Designing a minibinder against a Thermomonosporaceae ester cyclase

Target ester cyclase: MAVDGDAADAERLGDLLHDAFNAHDHAAEGVFTPDFRSHPLGTTGPEAVTRAWTALHAVHPEARVVVEDLLVDGDRAAVRTSVHGTGTPEPPTILEIVHTRDGRVAEVWGLTDLTSRTPPR

Starting binder: MSKEEIMEEIIKRAVKVGKKRIKEQGYKKDLDVVFAFPAAEPELDFSDLRKKGFTEEELDEITERIARELKKVINQ

Modelled complex:
Amino acid sequence: MAVDGDAADAERLGDLLHDAFNAHDHAAEGVFTPDFRSHPLGTTGPEAVTRAWTALHAVHPEARVVVEDLLVDGDRAAVRTSVHGTGTPEPPTILEIVHTRDGRVAEVWGLTDLTSRTPPR
Amino acid sequence: MSKEEIMEEIIKRAVKVGKKRIKEQGYKKDLDVVFAFPAAEPELDFSDLRKKGFTEEELDEITERIARELKKVINQ
Repeated sequence: MAVDGDAADAERLGDLLHDAFNAHDHAAEGVFTPDFRSHPLGTTGPEAVTRAWTALHAVHPEARVVVEDLLVDGDRAAVRTSVHGTGTPEPPTILEIVHTRDGRVAEVWGLTDLTSRTPPR
Repeated sequence: MSKEEIMEEIIKRAVKVGKKRIKEQGYKKDLDVVFAFPAAEPELDFSDLRKKGFTEEELDEITERIARELKKVINQ
């Protein structure tokens, strides 16, 4: 039976993304596919993304990700998140395109806060 | 090399790579530690460290120490 209700699919994906973005340590294996690909990090597999979030939490133990905006189309989503608990007056923003597979995050493209780099050449 | 010596050498090399990334990319915000961290570099092939008997807790310590050093560089 086909899954009915775009609203239910969006809610489920929002929950998955919340878990994915706040996953650190070893809990990430249930959130990401084994062949997960992160284009921003240039990595494959859940371990590299786990290490990157472990690195963030080492410097900001209270950091957490909040899904601010979510547009879902089947197994793909555009998501805007913010990172709270980093001590800045305005939480940094992450913009991402996410693909899911078998109820887990399979691939992500993304940009972080557009003001965090040196001026463009 | 002892486990401690291996750990220190890996941290030193990873921090060197991350400092280079910070300088080249102009990373200035604490979230940027995620991108300065050299997760894809051969120096951080944790499968080899697991074969040498490093625990997940020890691998987390390596990760955390690298991150703290890179935060210092970003905040300078």

Nothing here was measured in a lab: every structure, and the effect assigned to every swap, is a computed prediction.

Mutant 1. Ala67Ile, in the binder's helix 4, reduces predicted binding. Alanine rests against target Ala55, and the larger isoleucine also reaches Ala58. In helix 2, however, binder Asp30 loses its hydrogen bond to target His60, and binder Leu31 trades target Val83 for Val59. The extra bulk may disturb how the neighboring helix sits. The starting binder remains the best design so far.

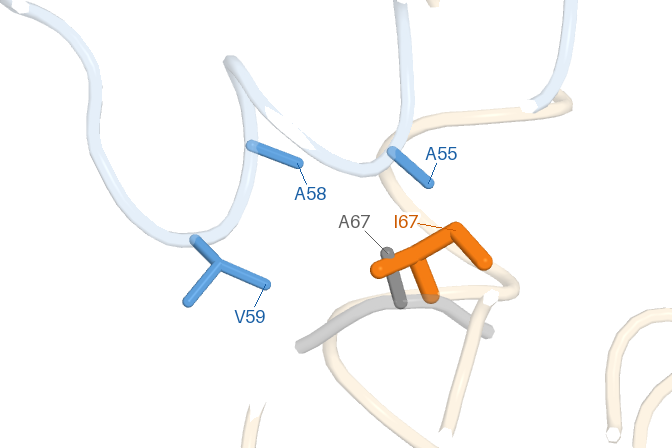
Ala67Ile beside target Ala55, Ala58 and Val59, with the old side chain gray, the new one orange and target residues blue, as in all the close-ups. Here and below, any dashes link polar atoms that lie close in one sampled model; the description keeps to bonds found in a majority of the models.

Mutant 2. With Ala39Gly in helix 2, predicted binding is greatly reduced, and the complex can no longer be modelled reliably. The alanine methyl group lay against target Ala48. Glycine removes that contact and makes the backbone more flexible, so lost packing and a weakened helix are both plausible causes. Alanine stays.

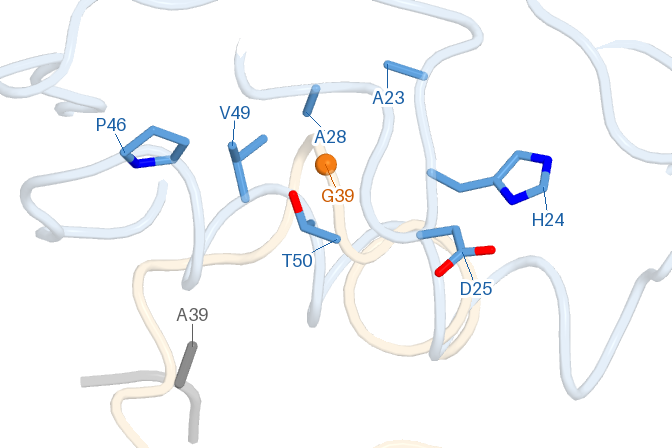
Ala39Gly laid onto the earlier design's pose, with target residues including Ala23, His24, Pro46, Val49 and Thr50.

Mutant 3. Phe35Trp, Glu56Arg and Glu64Tyr together leave predicted binding essentially unchanged. The binder shifts, and Trp35 leaves phenylalanine's site on target Pro40, Leu41 and Thr112 to hydrogen-bond with Thr115 and the Ser116 backbone. Binder Arg56 keeps target His26 and pairs with target Glu29, while Tyr64 adds target Thr54 to Ala58. Binder Leu31 and Val34 lose hydrophobic contacts, perhaps cancelling these gains. None of the swaps is kept.

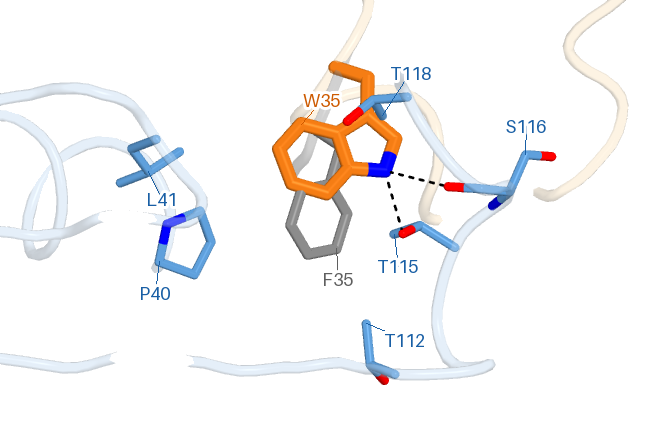
Phe35Trp with target Pro40, Leu41, Thr112, Thr115, Ser116 and Thr118.

Mutant 4. Combining Val33Ala, Phe37Tyr and Ala67Val reduces predicted binding. The shortened residue 33 lets go of target Leu56, and Tyr37 fails to hold phenylalanine's place on target Arg51 and Ala55. Val67 still meets target Ala55, but binder Asp30 and Leu31 lose target His60 and Val83, respectively, just as they did with Ile67. Any of the three swaps could contribute, and all are dropped.

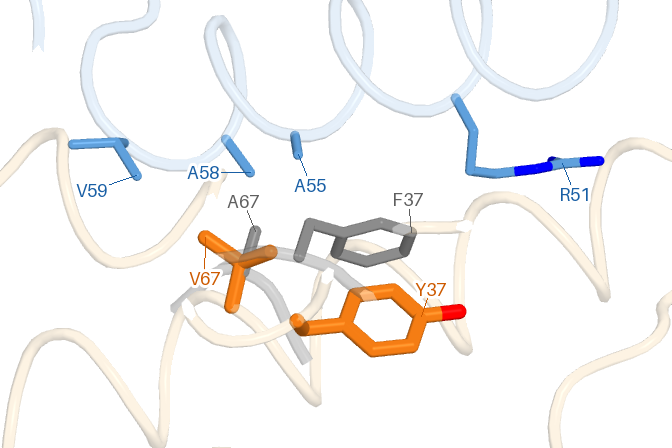
Ala67Val and Phe37Tyr with target Arg51, Ala55, Ala58 and Val59.

Mutant 5. Glu41Tyr, in helix 2, improves predicted binding. The glutamate had no stable partner, whereas tyrosine lies against target Glu47, Ala48 and Arg51 and hydrogen-bonds to Glu47. The likely advantage is that a ring can cover these side chains while offering a hydrogen-bond donor to an acid that glutamate would repel. Binder Val34 and Phe37 also gain target Ala52, although the Asp30 hydrogen bond is lost. This becomes the best design so far.

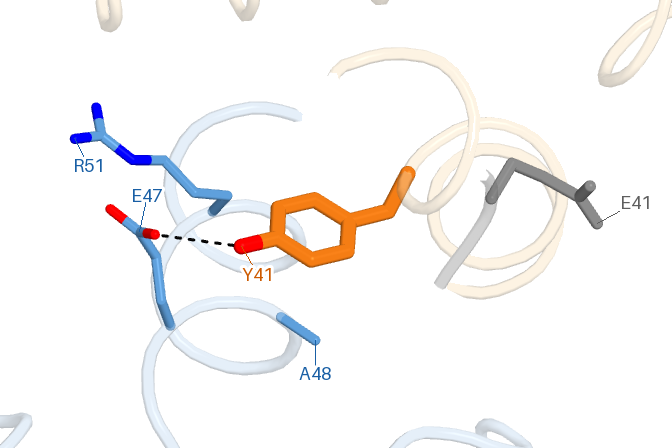
Glu41Tyr with target Glu47, Ala48 and Arg51, the old binder laid onto the new pose.

Mutant 6. Under Gly26Leu, Glu56Val and Glu64Ser, predicted binding is sharply reduced, and no dependable complex emerges. Binder Glu56 had formed a salt bridge with target Arg51, which valine cannot do. Glu64 had touched target Ala58, and Gly26 only grazed target Ser116, though leucine could strain a loop that relies on glycine's flexibility. These possibilities cannot be separated, and the swaps are discarded.

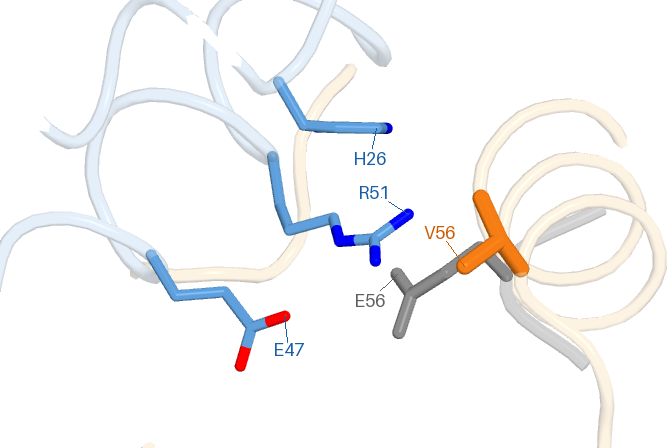
Glu56Val laid onto the earlier design's pose, with target His26, Glu47 and Arg51.

Mutant 7. Lys29His, Phe37Tyr and Lys71Trp give improved predicted binding. In the loop before helix 2, His29 settles on target Leu114, where lysine had only brushed Ser116. Trp71 offers target Val59 a broad nonpolar face in place of a lysine chain. Tyr37 retains target Arg51, Ala52 and Ala55, so its behavior in mutant 4 seems to depend on its neighbors. Binder Asp30 regains its hydrogen bond to target His60, and Leu31 picks up target Trp53 and Val83. The three swaps share the credit and enter the best design so far.

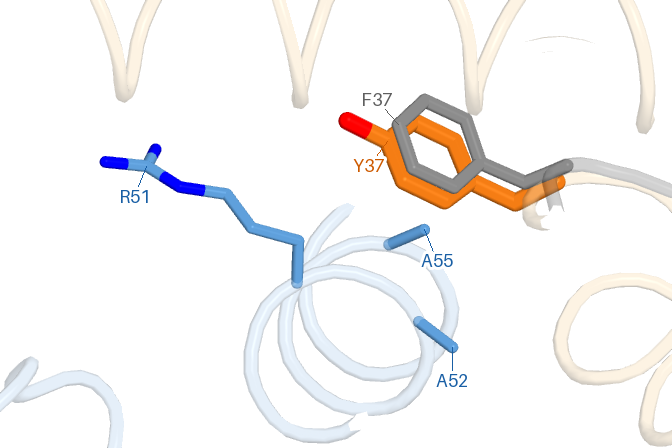
Phe37Tyr with target Arg51, Ala52 and Ala55.

Mutant 8. Phe46Glu, Leu59Gln and Arg68Glu greatly reduce predicted binding. In helix 3, Glu46 forms a salt bridge with target Arg51 but gives up phenylalanine's contact with Glu47. Gln59 hydrogen-bonds to the same arginine, which already had a backbone-mediated hydrogen bond with Leu59, and residue 68 stays peripheral. Binder Tyr41 loses its bond to target Glu47. The new polar pairings apparently cannot make up for the lost nonpolar side chains, and the set is rejected.

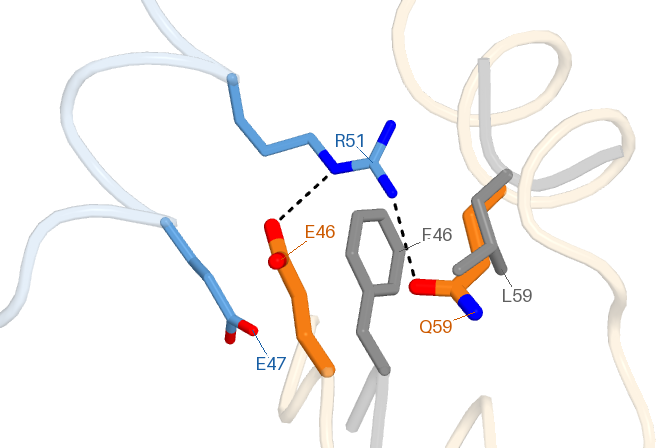
Phe46Glu and Leu59Gln with target Glu47 and Arg51.

Mutant 9. Next come Leu31Phe, Tyr37Leu and Phe46Leu, and predicted binding is reduced. Phe31 keeps target Trp53 and Val83 and adds Leu56, but loses Pro92 and Leu114. Leu37 no longer reaches target Ala52. Leu46 preserves both target partners, Glu47 and Arg51, yet binder Tyr41 again loses its hydrogen bond. All three replacements are hydrophobic, which suggests that shape matters here as well. The earlier residues stay.

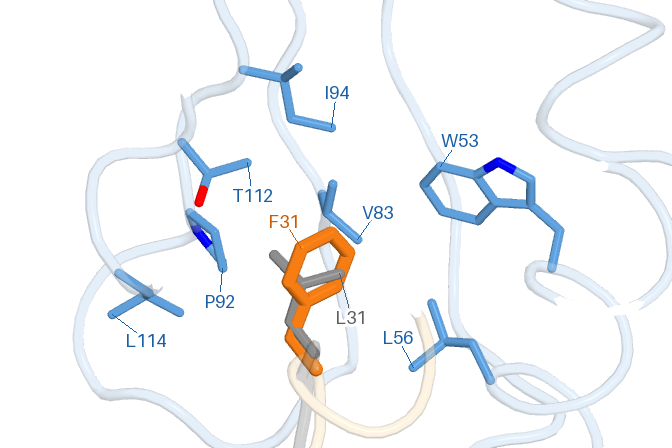
Leu31Phe with target Trp53, Leu56, Val83, Pro92, Ile94, Thr112 and Leu114.

Mutant 10. The swaps Gln25Ser, Leu59Lys and Thr63Ile reduce predicted binding by a wide margin. Residue 25 had little contact to lose. In helix 4, Lys59 and Ile63 each forfeit a hydrogen bond to target Arg51, although isoleucine still packs against Arg51, Thr54 and Ala55. Lysine also brings a positive charge toward that arginine, a possible further cost. The binder moves, with Asp30 leaving target His60 and Leu31 leaving target Trp53. Nothing is carried forward.

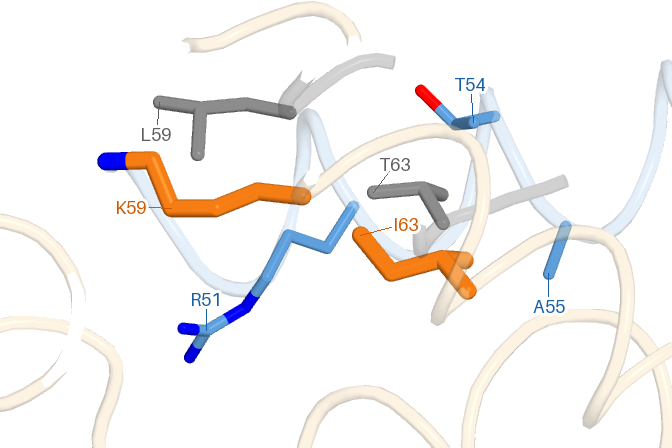
Thr63Ile and Leu59Lys with target Arg51, Thr54 and Ala55.

Mutant 11. With Asp30Glu, Phe46Lys and Ala67Glu, predicted binding is heavily reduced, and the binder finds no credible placement. Glu30 might be too long to reproduce aspartate's hydrogen bond to target His60. Lys46 replaces a ring with a positive charge beside target Arg51, and Glu67 puts a large, charged group where alanine met target Ala55. With no reliable structure, these remain conjectures, and the swaps are set aside.

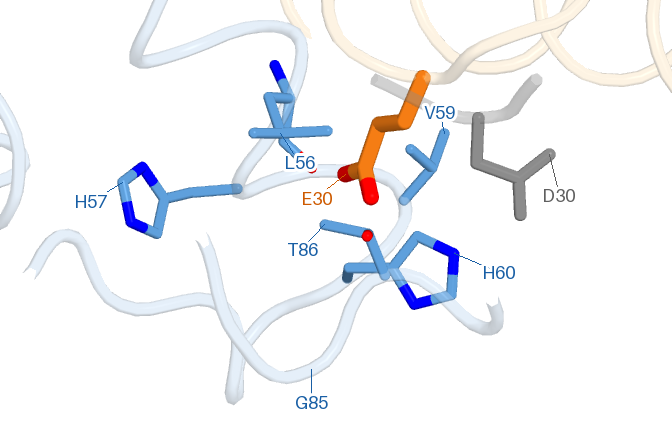
Asp30Glu laid onto the earlier design's pose, with target residues including Leu56, His57, Val59 and His60.

Mutant 12. Pro38Ala, Glu64Ala and Ala67Gly improve predicted binding. Each new residue makes less contact: Ala38 keeps target Leu41 but not Thr43 or Ala52, while Ala64 and Gly67 only skim the target helix. Meanwhile binder Val33 gains target Leu56, and Val34 gains target Leu41 and Ala52, though Thr63 loses its hydrogen bond to target Arg51. Removing proline may regularize helix 2, and smaller residues may let it sit closer. All three join the best design so far, with no single swap isolated as the cause.

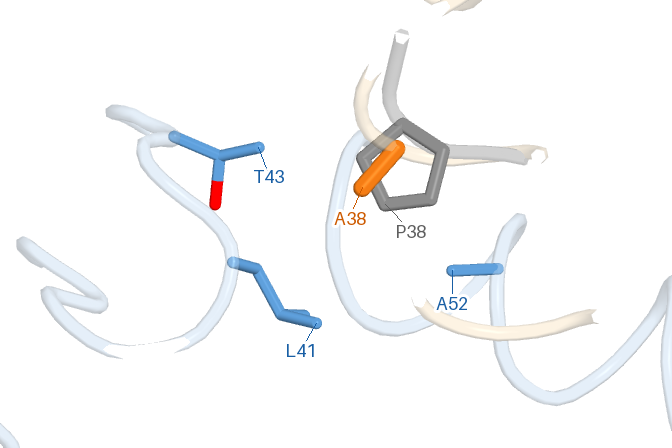
Pro38Ala with target Leu41, Thr43 and Ala52.

Mutant 13. His29Leu, Phe35Trp and Ala38Asn result in reduced predicted binding. Leu29 gives up histidine's seat on target Leu114 for glancing contacts. Trp35 holds target Leu41 and adds Thr112 but loses Pro40 and Arg117. Asn38 sets a polar group against target Leu41, which binder Val34 no longer reaches. Poorer packing around that leucine is one reasonable explanation. The mutant is dropped.

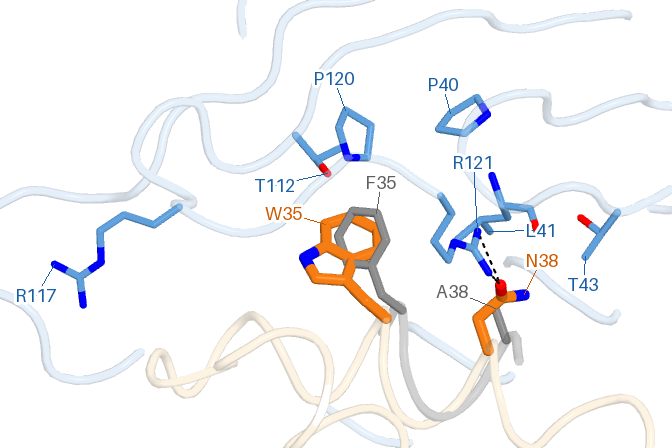
Phe35Trp and Ala38Asn with target residues including Pro40, Leu41, Thr43, Thr112 and Arg117.

Mutant 14. After Tyr27Ile, Phe46Gln and Glu56Ile, predicted binding is much reduced. Neither residue at binder position 27 engages the target steadily. Gln46 hydrogen-bonds to target Arg51 instead of packing on it. Ile56 still touches target His26 but can form neither glutamate's hydrogen bond to it nor the salt bridge to Arg51. Binder Tyr41 and Arg50 also lose their polar links to target Glu47, so the network around this charged pair appears to unravel. These swaps are not kept.

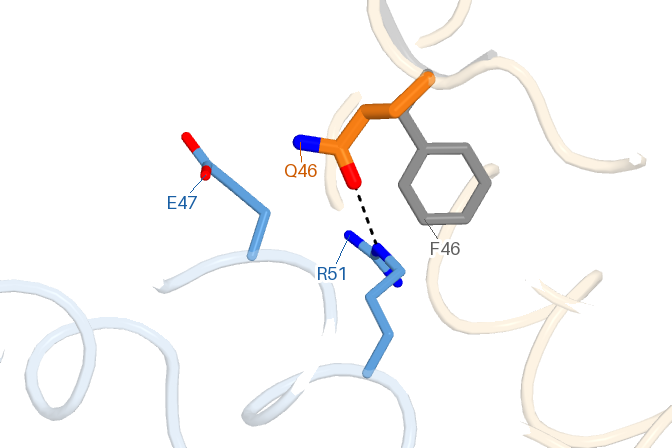
Phe46Gln with target Glu47 and Arg51.

Mutant 15. Arg21Phe, Phe46His and Arg50His leave predicted binding about the same. Binder position 21 has no regular target partner before or after. His46 covers target Glu47 and Arg51 much as phenylalanine did, plausibly because it too is a flat ring. His50 exchanges a salt bridge to target Glu47 for a hydrogen bond and eases the like-charge encounter with Arg51, changes that may balance. The best design so far stands.

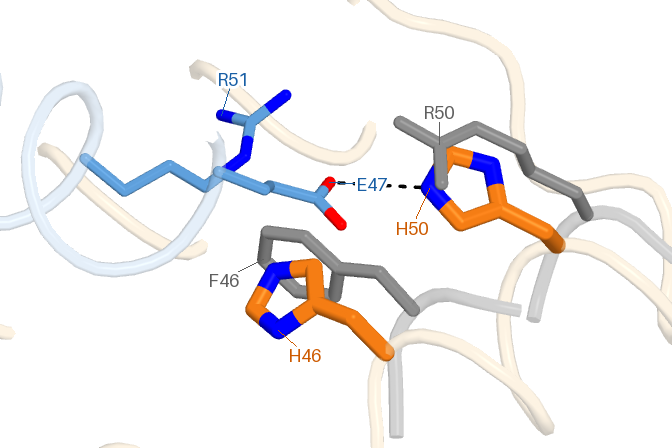
Phe46His and Arg50His with target Glu47 and Arg51.

Mutant 16. Val34Thr, Phe46Tyr and Gly67Leu strongly reduce predicted binding. Valine nestled among target Leu41, Ala52, Trp53 and Leu56, but the similarly sized, more polar threonine only grazes Leu41. Tyr46 retains target Glu47 and Arg51. Leu67 presses on target Ala55, the binder shifts, and its Val33 loses target Ala55 and Leu56. Polarity at 34 and bulk at 67 are the likelier causes, though neither is tested alone here. The swaps are discarded.

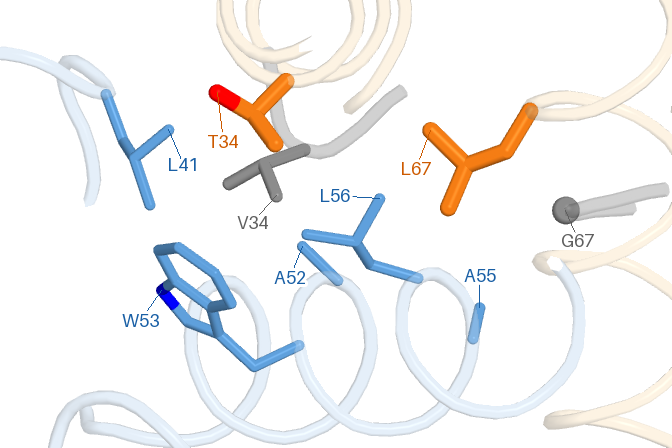
Val34Thr and Gly67Leu with target Leu41, Ala52, Trp53, Ala55 and Leu56.

The best design overall is mutant 12, which carries Lys29His, Phe37Tyr, Pro38Ala, Glu41Tyr, Glu64Ala, Ala67Gly and Lys71Trp. Its interface is modelled with confidence, and its predicted binding is far better than the starting binder's.

Final binder: MSKEEIMEEIIKRAVKVGKKRIKEQGYKHDLDVVFAYAAAYPELDFSDLRKKGFTEEELDEITARIGRELWKVINQ

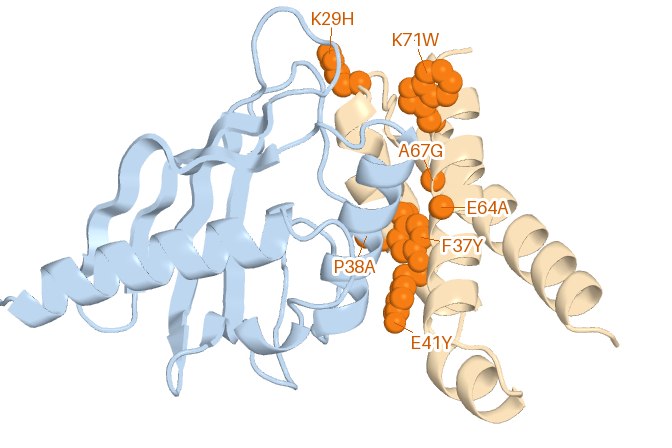
The whole final complex, with the target pale blue, the binder pale orange and side chains that differ from the start as orange spheres.

The predictions favor a binder whose helix 2 lays well-fitted nonpolar side chains on the target. Binder Leu31 meets target Trp53, Val83, Pro92 and Leu114, Val33 and Val34 share target Leu56, and Phe35 covers target Pro40 and Leu41, with Tyr37 on target Arg51, Ala52 and Ala55. At the edges, binder His29 rests on target Leu114, Asp30 hydrogen-bonds to target His60, and Trp71 covers target Val59.

Around target Glu47 and Arg51, the models prefer rings supported by polar partners. Binder Tyr41 has the clearest evidence, as the only single swap to improve predicted binding. Position 46 suits phenylalanine or apparently histidine, while binder Glu56 and Asp60 pair with target Arg51 and binder Arg50 with target Glu47.

The predictions also favor small residues at binder positions 38 and 67, and argue against glycine at 39 and bulk at 67. More tentatively, since the evidence comes from combined swaps, they discourage a polar residue at 34, non-aromatic residues at 46, nonpolar ones at 56 and replacing Leu59 with a polar side chain.